Designing a nanobody against a Streptomyces DUF1579 protein

The target is a DUF1579 domain-containing protein from an unclassified Streptomyces, and the sequence used may be just one domain of it. The site spans several strands and their neighbouring loops, with aromatic and charged side chains close together.

Target sequence: MNDFDFFLGDWDVANRWLADFLDPDSGWEEFPGTSRATRHFGGAASVDEIEFPTKGSGGMTLRLYDPQLEQWTLNWASRRTGTLFAPVAGRFEAGTGRGVFEGEDTYGGKAVLVRFVWSRTDTGSPRWEQFFSADEGASWVHNWTMDFTRRAAAE

The starting binder is a 118-residue nanobody: QVQLQESGGGLVQPGGSLRLSCAASGSISNLNTVGWYRQVPGKERELVATIASNGGTNFADSARGRFTISRGNAKNTVYLQMNNLKPEDTAVYYCWSRFFGGGSDETWGQGTQVTVSS

Predicted complex (target, then binder):
Amino acid sequence: MNDFDFFLGDWDVANRWLADFLDPDSGWEEFPGTSRATRHFGGAASVDEIEFPTKGSGGMTLRLYDPQLEQWTLNWASRRTGTLFAPVAGRFEAGTGRGVFEGEDTYGGKAVLVRFVWSRTDTGSPRWEQFFSADEGASWVHNWTMDFTRRAAAE
Amino acid sequence: QVQLQESGGGLVQPGGSLRLSCAASGSISNLNTVGWYRQVPGKERELVATIASNGGTNFADSARGRFTISRGNAKNTVYLQMNNLKPEDTAVYYCWSRFFGGGSDETWGQGTQVTVSS
Repeated sequence: MNDFDFFLGDWDVANRWLADFLDPDSGWEEFPGTSRATRHFGGAASVDEIEFPTKGSGGMTLRLYDPQLEQWTLNWASRRTGTLFAPVAGRFEAGTGRGVFEGEDTYGGKAVLVRFVWSRTDTGSPRWEQFFSADEGASWVHNWTMDFTRRAAAE
Repeated sequence: QVQLQESGGGLVQPGGSLRLSCAASGSISNLNTVGWYRQVPGKERELVATIASNGGTNFADSARGRFTISRGNAKNTVYLQMNNLKPEDTAVYYCWSRFFGGGSDETWGQGTQVTVSS
């Protein structure tokens, strides 16, 4: 299994983060991040640690492949809470450099649908995007983008 | 764990003003979206106003033009100034904060009652 092999290594992260995840007009904030990703279980697991130094925050994502369902589950673990959050589940579409992962969450006390999109995974400069729906999938708000640039080797 | 505590609720006449305060433990008020929701008994909580870490504000239609939201970062405090209050503004007002992470990484205060009545 090699679906997340594109992400292995050290990354600089350019974040764009919508101020209100349900209001596309609420304004975007940009901030830096760093990520280190590793593979495990012969590629059936992927883990990264991400940090947002200007925000004093970070976490990990655990990605596990389920061979029975032929899909991945992705769980965020926050440094703040020390807990795993609800997963998103999905897969990559072969030959496209794109994967879509969906799940459920809450925001402001409301149920929301969550979509993660990995794209450009065949380019060396992958992108991750997050979308929420508060109307059962009728419309979606793009509310977070991470653009990854492979970190230069330290001198 | 960060805790949020509201104050400043009470009884006020129509047309009056109140200023709600939300005090956060720790340093999170500088890093996250903080806001106010309100709840009328038997109804869902509804958004009133938010202020982002970059200072951007957002308001529900019912609040726009009458309410303002501000952040006192040195005191880890967020304020909701409510002017020209109407009976339909009567509710329990909750401070709320979102952290970096998924949507469910959020914290609520205990609530403060605002009553607008003659």

Numbering runs sequentially along each chain, without an antibody scheme, and residues belong to the binder unless marked as the target's. All structures and outcomes here come from computation, not measurement.

Initially, CDR3 supplies most of the interface. Arg98 and Phe100 both lie against target Trp17, Trp96 meets target Tyr107, and Asp105 forms a salt bridge with target Arg80. Each candidate is built on the best design so far, the incumbent, and compared with it.

The first candidate introduces Asn32→Ala and Val34→Met into CDR1, which improves predicted binding. Asn32 had no steady contact, whereas Ala32 packs against target Trp17, plausibly because a small methyl group fits well beside the indole ring. Position 34 makes no steady contact before or after, and its share of the gain is unknown. Both mutations are carried forward.

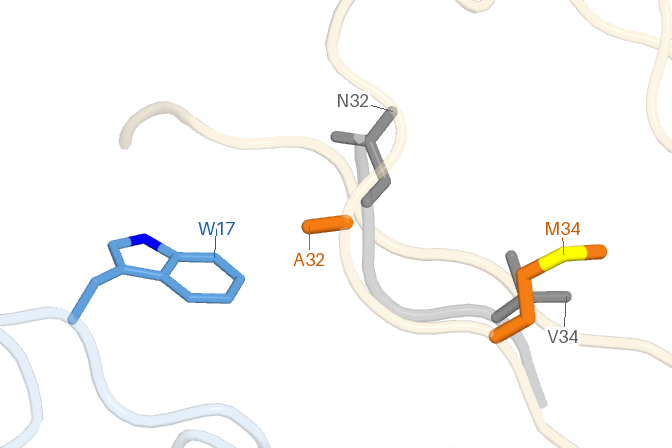
Asn32→Ala and Val34→Met with target Trp17; in the close-ups, old side chains are gray, new ones orange and target residues blue. The close-ups each come from a single predicted structure, whose polar contacts are dashed; the discussion ignores those that don't recur across predictions.

With Asn30→Ser in CDR1 and Phe99→Tyr in CDR3, the binder is predicted to underperform the incumbent. Ser30 gives up the asparagine's packing on target Ser57, while Tyr99 rests on target Arg80 as phenylalanine did. In CDR2, Asn58 loses its hydrogen bond to target Asp23. Neither mutation can be blamed individually, and the pair is dropped.

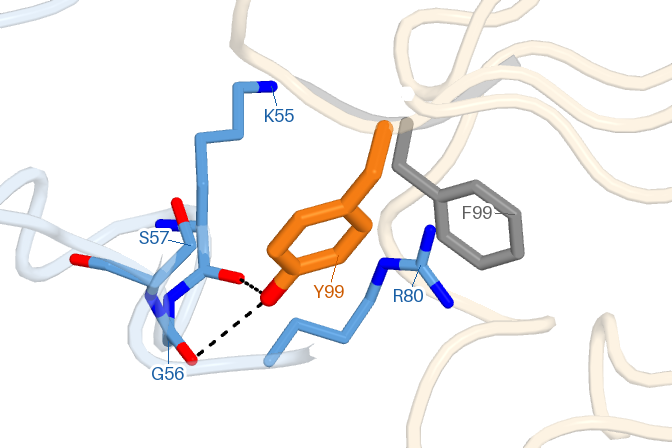
Phe99→Tyr with target Lys55, Ser57 and Arg80.

For the CDR3 variant Phe99→Trp with Gly101→Val, predicted affinity decreases. Trp99 reaches target Ser57 as well as Arg80, and Val101 packs on target Trp76 and Phe85, where glycine made only glancing contacts. However, hydrogen bonds from Thr33 to the target Ala19 backbone and from Asn58 to target Asp23 disappear. The added bulk may disturb the fit elsewhere.

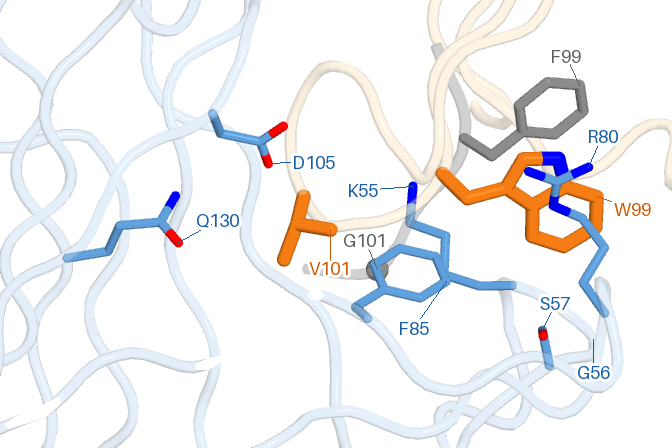
Phe99→Trp and Gly101→Val with target Ser57, Arg80 and Phe85.

The model estimates that Ser27→Ile in CDR1 and Asp105→Thr in CDR3 greatly diminish binding. Ser27 only brushed target Arg80, and isoleucine finds no steady partner. Thr105 still packs on target Phe85 but, being neutral, cannot form the salt bridge to target Arg80. That loss may contribute, although the pair does not isolate it.

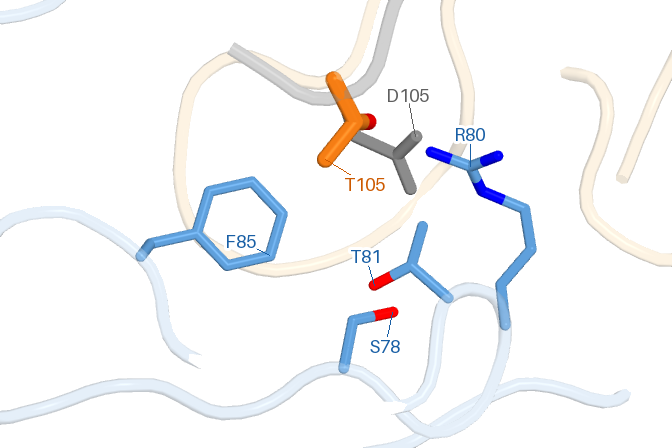
Asp105→Thr with target Arg80, Thr81 and Phe85.

Introduced together, Asn30→Ser and Gly101→Asp improve predicted binding. Ser30 only skims the target around Ser57. Asp101, in contrast, hydrogen-bonds to target Trp76 and Ser78, and through its backbone to target Trp17. Its carboxylate can accept bonds from an indole NH and a hydroxyl, which neither glycine nor valine side chains can do, making it the likelier source of the gain. This becomes the incumbent, with Asp105 now packing on target Thr81 instead of Phe85.

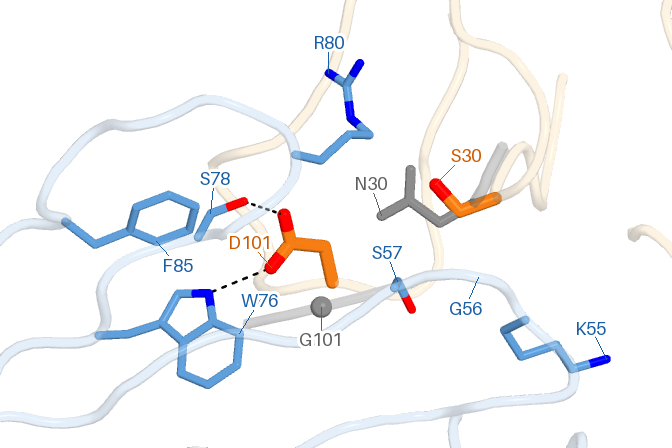
Gly101→Asp and Asn30→Ser with target Ser57, Trp76 and Ser78.

With Trp96→Gln and Asp105→Glu in CDR3, the binder is expected to fall far below the incumbent. Glutamine loses the tryptophan's aromatic packing on target Tyr107. Glu105 keeps the negative charge but lies on target Phe85 without bridging to target Arg80. Either loss could be costly.

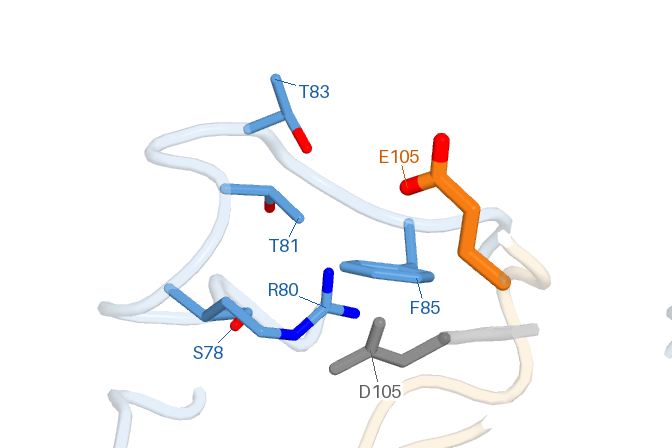
Asp105→Glu with target Arg80, Thr81 and Phe85.

The variant combining Gly102→Met and Asp105→Glu, both in CDR3, has lower predicted affinity. Met102 packs among target Trp76, Trp128, Trp144 and Met146, far more extensively than glycine, and this time Glu105 keeps the salt bridge. Yet position 105 moves from target Thr81 to Phe85, and Asp101 loses its backbone bond to target Trp17. The extra hydrophobic contact may come at the expense of the loop's shape.

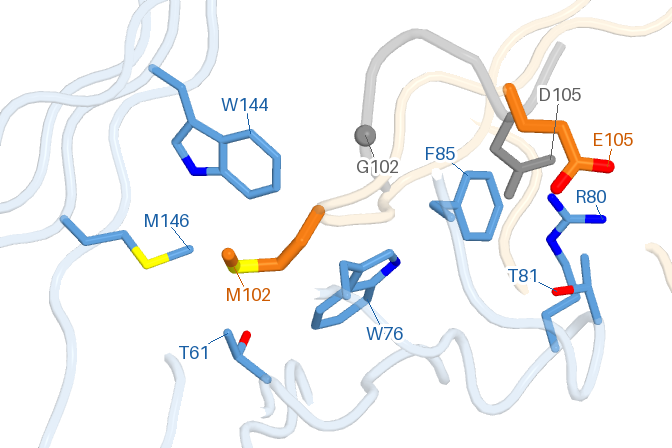
Gly102→Met and Asp105→Glu with target Trp76, Arg80, Trp144 and Met146.

By the model's estimate, Ser30→Leu with Asp105→Ser leaves binding about unchanged. Ser105 hardly reaches target Arg80, so the salt bridge is gone. Meanwhile, Leu30 packs on target Ser57 and forms a backbone hydrogen bond with target Lys55, which neighbouring Ser29 also engages. These CDR1 gains may offset the loss, suggesting that the bridge is not indispensable. The incumbent stays.

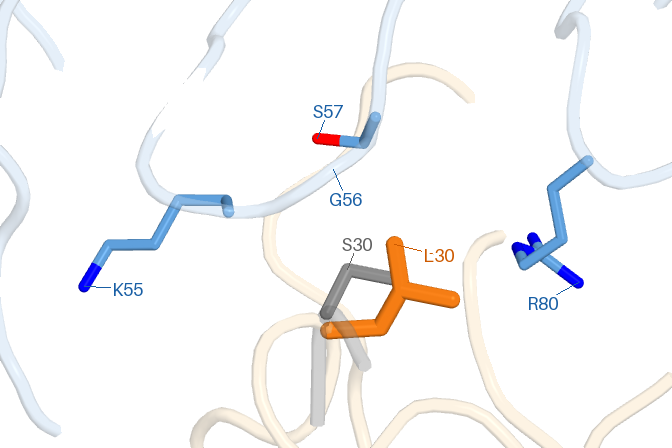
Ser30→Leu with target Lys55, Gly56 and Ser57.

Introducing Thr33→Ile in CDR1 with Gly102→Asp, Gly103→Met and Ser104→Val in CDR3 impairs predicted binding. The CDR3 positions, previously in light contact, all find partners: Asp102 bridges to target Arg80, Met103 packs on target Trp76, Phe85 and Phe116, and Val104 meets target Asp105. Ile33 trades the hydrogen bond to target Ala19 for packing on target Asp20. Contacts alone do not explain the decline, but replacing both glycines may strain the loop.

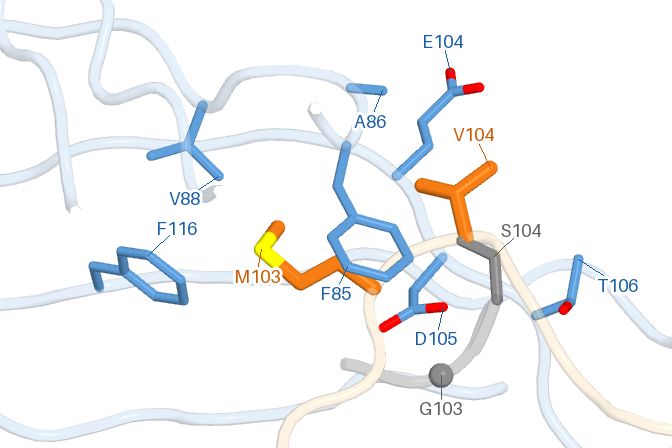
Gly103→Met and Ser104→Val with target Phe85, Asp105 and Phe116, the old binder laid onto the new pose.

With Ser53→Asn in CDR2 and Phe100→Leu in CDR3, the binder is predicted to underperform the incumbent by a wide margin. Asn53 loses the serine's hydrogen bond to target Glu29. Leu100 keeps target Trp17, Phe31 and Lys55 and adds Phe52, but loses target Glu29 and the backbone bond to target Ser57. Asp101 also lets go of target Trp76. A branched side chain may be a poor substitute for a flat ring here.

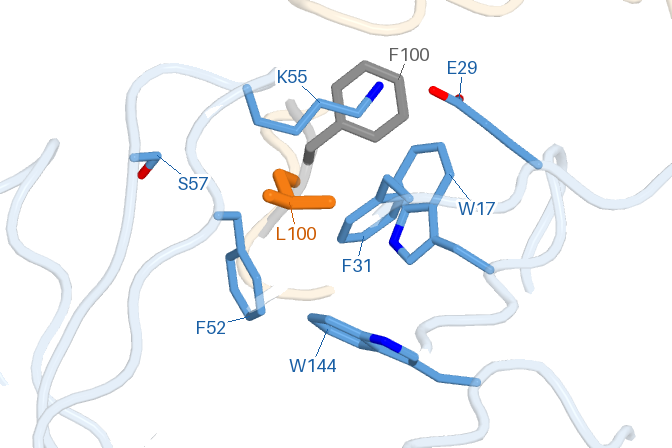
Phe100→Leu with target Trp17, Glu29, Phe31, Phe52 and Lys55.

Predicted affinity drops sharply for the Phe99→Ser and Phe100→Ile variant. Ser99 stays against target Arg80 and adds a hydrogen bond to it. Ile100 retains target Trp17 and Phe31 but shifts toward target Phe52 and Trp144, leaving Glu29, Lys55 and Ser57. As with leucine, hydrophobicity alone seems insufficient, though both rings are removed at once.

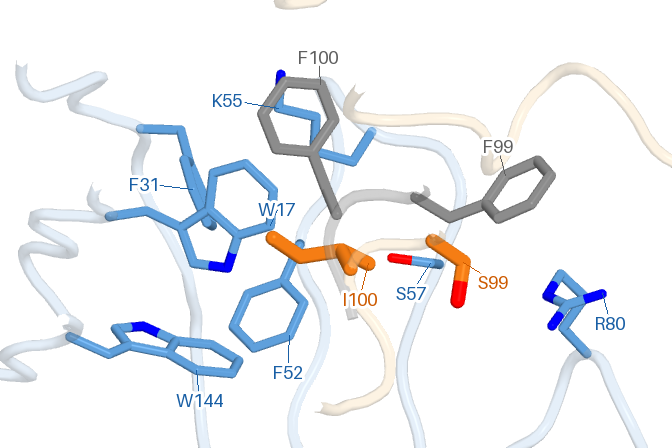
Phe100→Ile and Phe99→Ser with target Trp17, Phe31, Arg80 and Trp144.

The model estimates that Phe99→Leu and Phe100→Gly greatly weaken binding. Leu99 preserves packing on target Arg80, whereas Gly100 retains only a faint contact with target Trp17. Ala32 also comes off that tryptophan, and Arg98 off target Tyr107. The vacancy at position 100 is the likelier cause, and its effects appear to spread to neighbouring contacts.

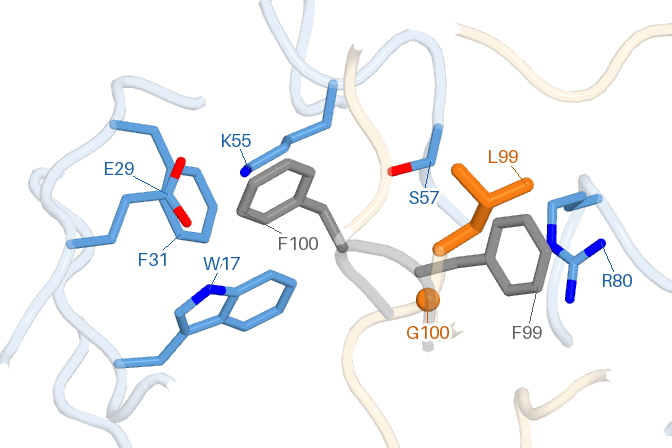
Phe100→Gly and Phe99→Leu with target Trp17, Phe31, Lys55 and Arg80.

When Ser53→Lys and Arg98→Phe are introduced, predicted binding is impaired. Lys53 leaves target Glu29 for target Trp17, Ala19 and the Leu18 backbone. Phe98 keeps target Phe21 and Tyr107 but loses target Trp17 and the hydrogen bond to the target Ala19 backbone. Arginine can both lie against rings and donate hydrogen bonds, while phenylalanine does only the former. The pose shifts, pulling Ala32 and Phe100 off target Trp17 too.

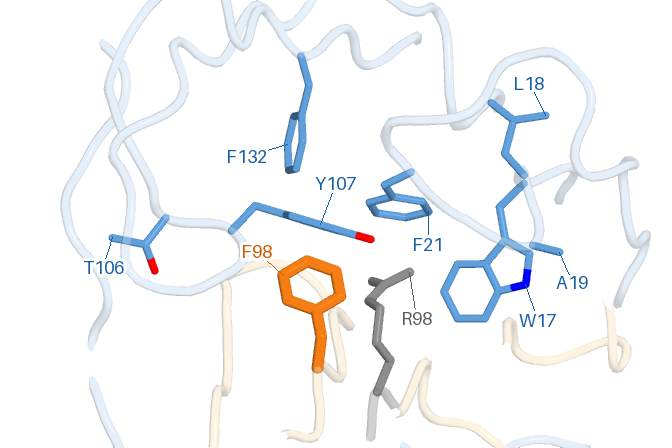
Arg98→Phe with target Trp17, Ala19, Phe21 and Tyr107.

With Ala32→Tyr and Asp105→Glu in place, the binder is expected to trail the incumbent by a long way. Despite its size, Tyr32 only grazes target Trp17, where alanine packed, and Arg98 loses that tryptophan as well. Glu105 keeps the salt bridge but again exchanges target Thr81 for Phe85. Position 32 may lack room for a ring, although glutamate has also featured in other weaker candidates.

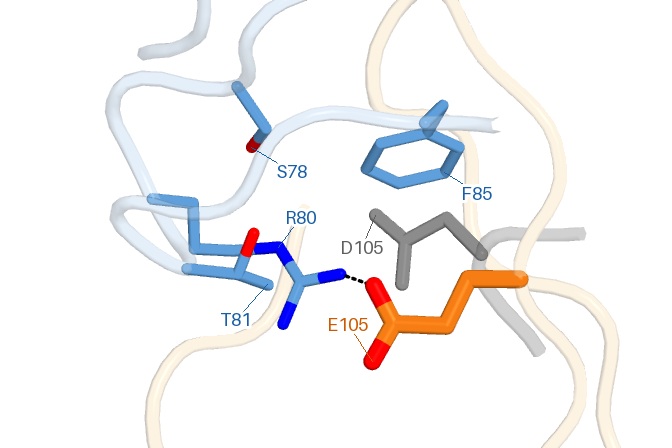
Asp105→Glu with target Arg80, Thr81 and Phe85.

The variant carrying Ser29→Phe in CDR1 and Asp105→Gly shows a large decrease in predicted affinity. Phe29 loses even the serine's light contact with target Lys55 and Gly56, and Gly105 gives up the salt bridge and target Thr81. The pose shifts, and Arg98 leaves target Trp17 while pairing with target Asp105. Unlike Leu30 earlier, the new CDR1 side chain offers no contact in compensation.

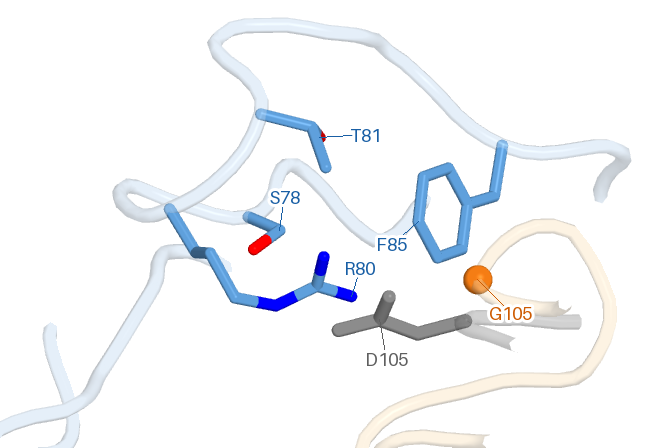
Asp105→Gly with target Ser78, Arg80 and Thr81.

The model estimates that Thr33→Val, Trp96→Asp, Phe99→Arg and Phe100→Tyr together diminish binding severely. No reliable pose emerges, so new contacts cannot be assigned. The original residues engaged target Ala19, Tyr107, Arg80 and Trp17, respectively. Losing the ring at 96 and putting a positive charge near target Arg80 are plausible liabilities, but the result says little about any one mutation.

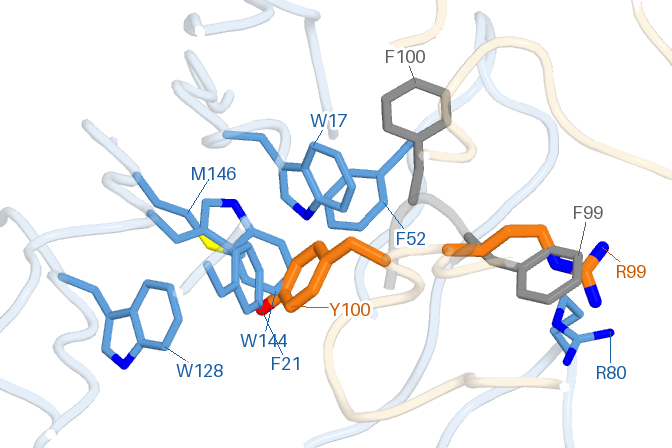
Phe100→Tyr and Phe99→Arg with target Trp17, Phe52 and Arg80, the variant laid onto the earlier design's pose.

Introducing Leu31→Ile and Thr33→Ala in CDR1, Asn58→Ser in CDR2 and Phe99→Tyr in CDR3 improves predicted binding. Ser58 packs against and hydrogen-bonds to both target Asp20 and Asp23, where asparagine bonded only to the latter; a compact hydroxyl donor plausibly suits this acidic loop. Position 31 still lacks steady contact, Ala33 surrenders the bond to target Ala19, and Tyr99 stays on target Arg80. Arg98 gains a bond to the target Leu18 backbone, and Gly103 and Ser104 gain backbone bonds to target Asp105, while Phe100 and Asp101 lose theirs to the target. Credit cannot be divided, and all four mutations are kept.

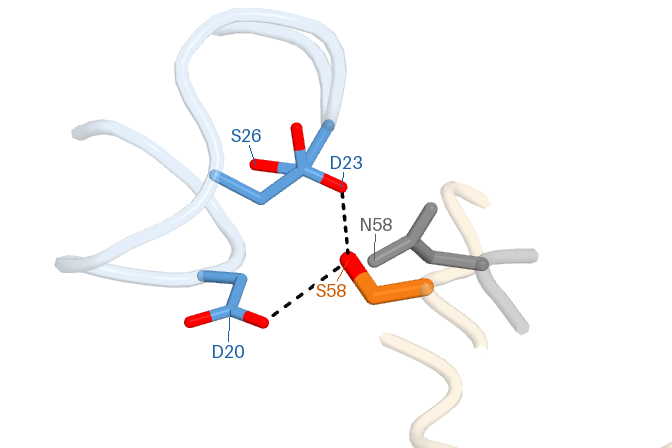
Asn58→Ser with target Asp20, Asp23 and Ser26.

With Thr50→Phe and Ser53→Tyr in CDR2, plus Arg98→Gly and Ser104→Asp in CDR3, the binder is predicted to fall well short of the incumbent. The model cannot place it confidently. Thr50 was only near target Asp20, but Ser53 bonded to target Glu29, Arg98 engaged both rings and backbone, and Ser104 bonded to target Asp105 and Thr106. Removing the arginine and setting an aspartate beside target Asp105 could each be damaging.

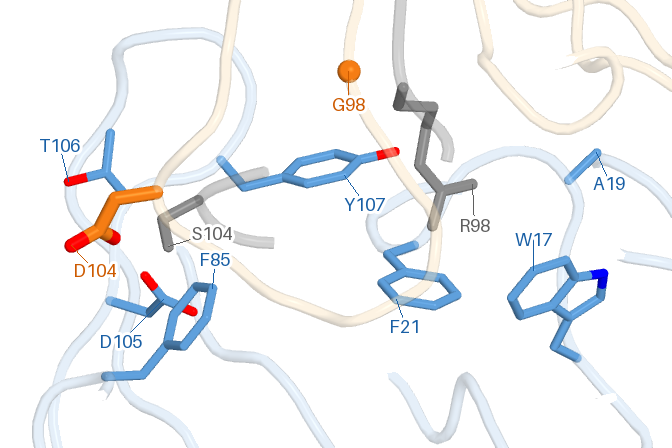
Ser104→Asp and Arg98→Gly with target Trp17, Asp105 and Tyr107.

The best design overall carries Asn30→Ser, Leu31→Ile, Asn32→Ala, Thr33→Ala, Val34→Met, Asn58→Ser, Phe99→Tyr and Gly101→Asp. It is predicted to bind far better than the starting nanobody, with a confidently modelled interface.

Its sequence is: QVQLQESGGGLVQPGGSLRLSCAASGSISSIAAMGWYRQVPGKERELVATIASNGGTSFADSARGRFTISRGNAKNTVYLQMNNLKPEDTAVYYCWSRYFDGGSDETWGQGTQVTVSS

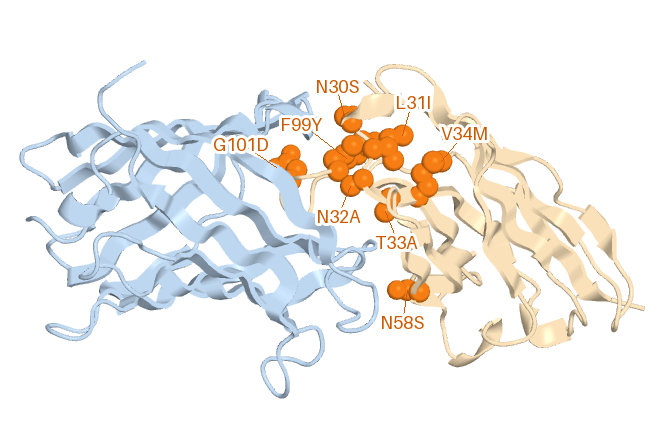
The final complex, target in pale blue and binder in pale orange, with side chains that differ from the start as orange spheres.

Because the mutations came in groups, the preferences that follow are inferences. The predictions favor a CDR3 that keeps its aromatic contacts: Phe100 against target Trp17 and Phe31, Trp96 against target Tyr107, and Arg98 lying on target Trp17, Phe21 and Tyr107 while bonding to the nearby backbone. Position 99 accommodates phenylalanine or tyrosine against target Arg80.

Around that core, they favor short polar side chains: Asp101 for target Trp76 and Ser78, Ser58 for target Asp20 and Asp23, Ser53 for target Glu29, and Ser104 for target Asp105. Aspartate is the best-supported choice at binder position 105, facing target Arg80, although serine is tolerated alongside Leu30. A small residue appears to suit position 32.

The predictions disfavor replacing Phe100 with an aliphatic residue or glycine, removing Trp96 or Arg98, lengthening Asp105 to glutamate, and adding bulk to the glycines at 102 and 103. On this surface, extra hydrophobic contact repeatedly fails to improve predicted binding when existing hydrogen bonds are lost along the way.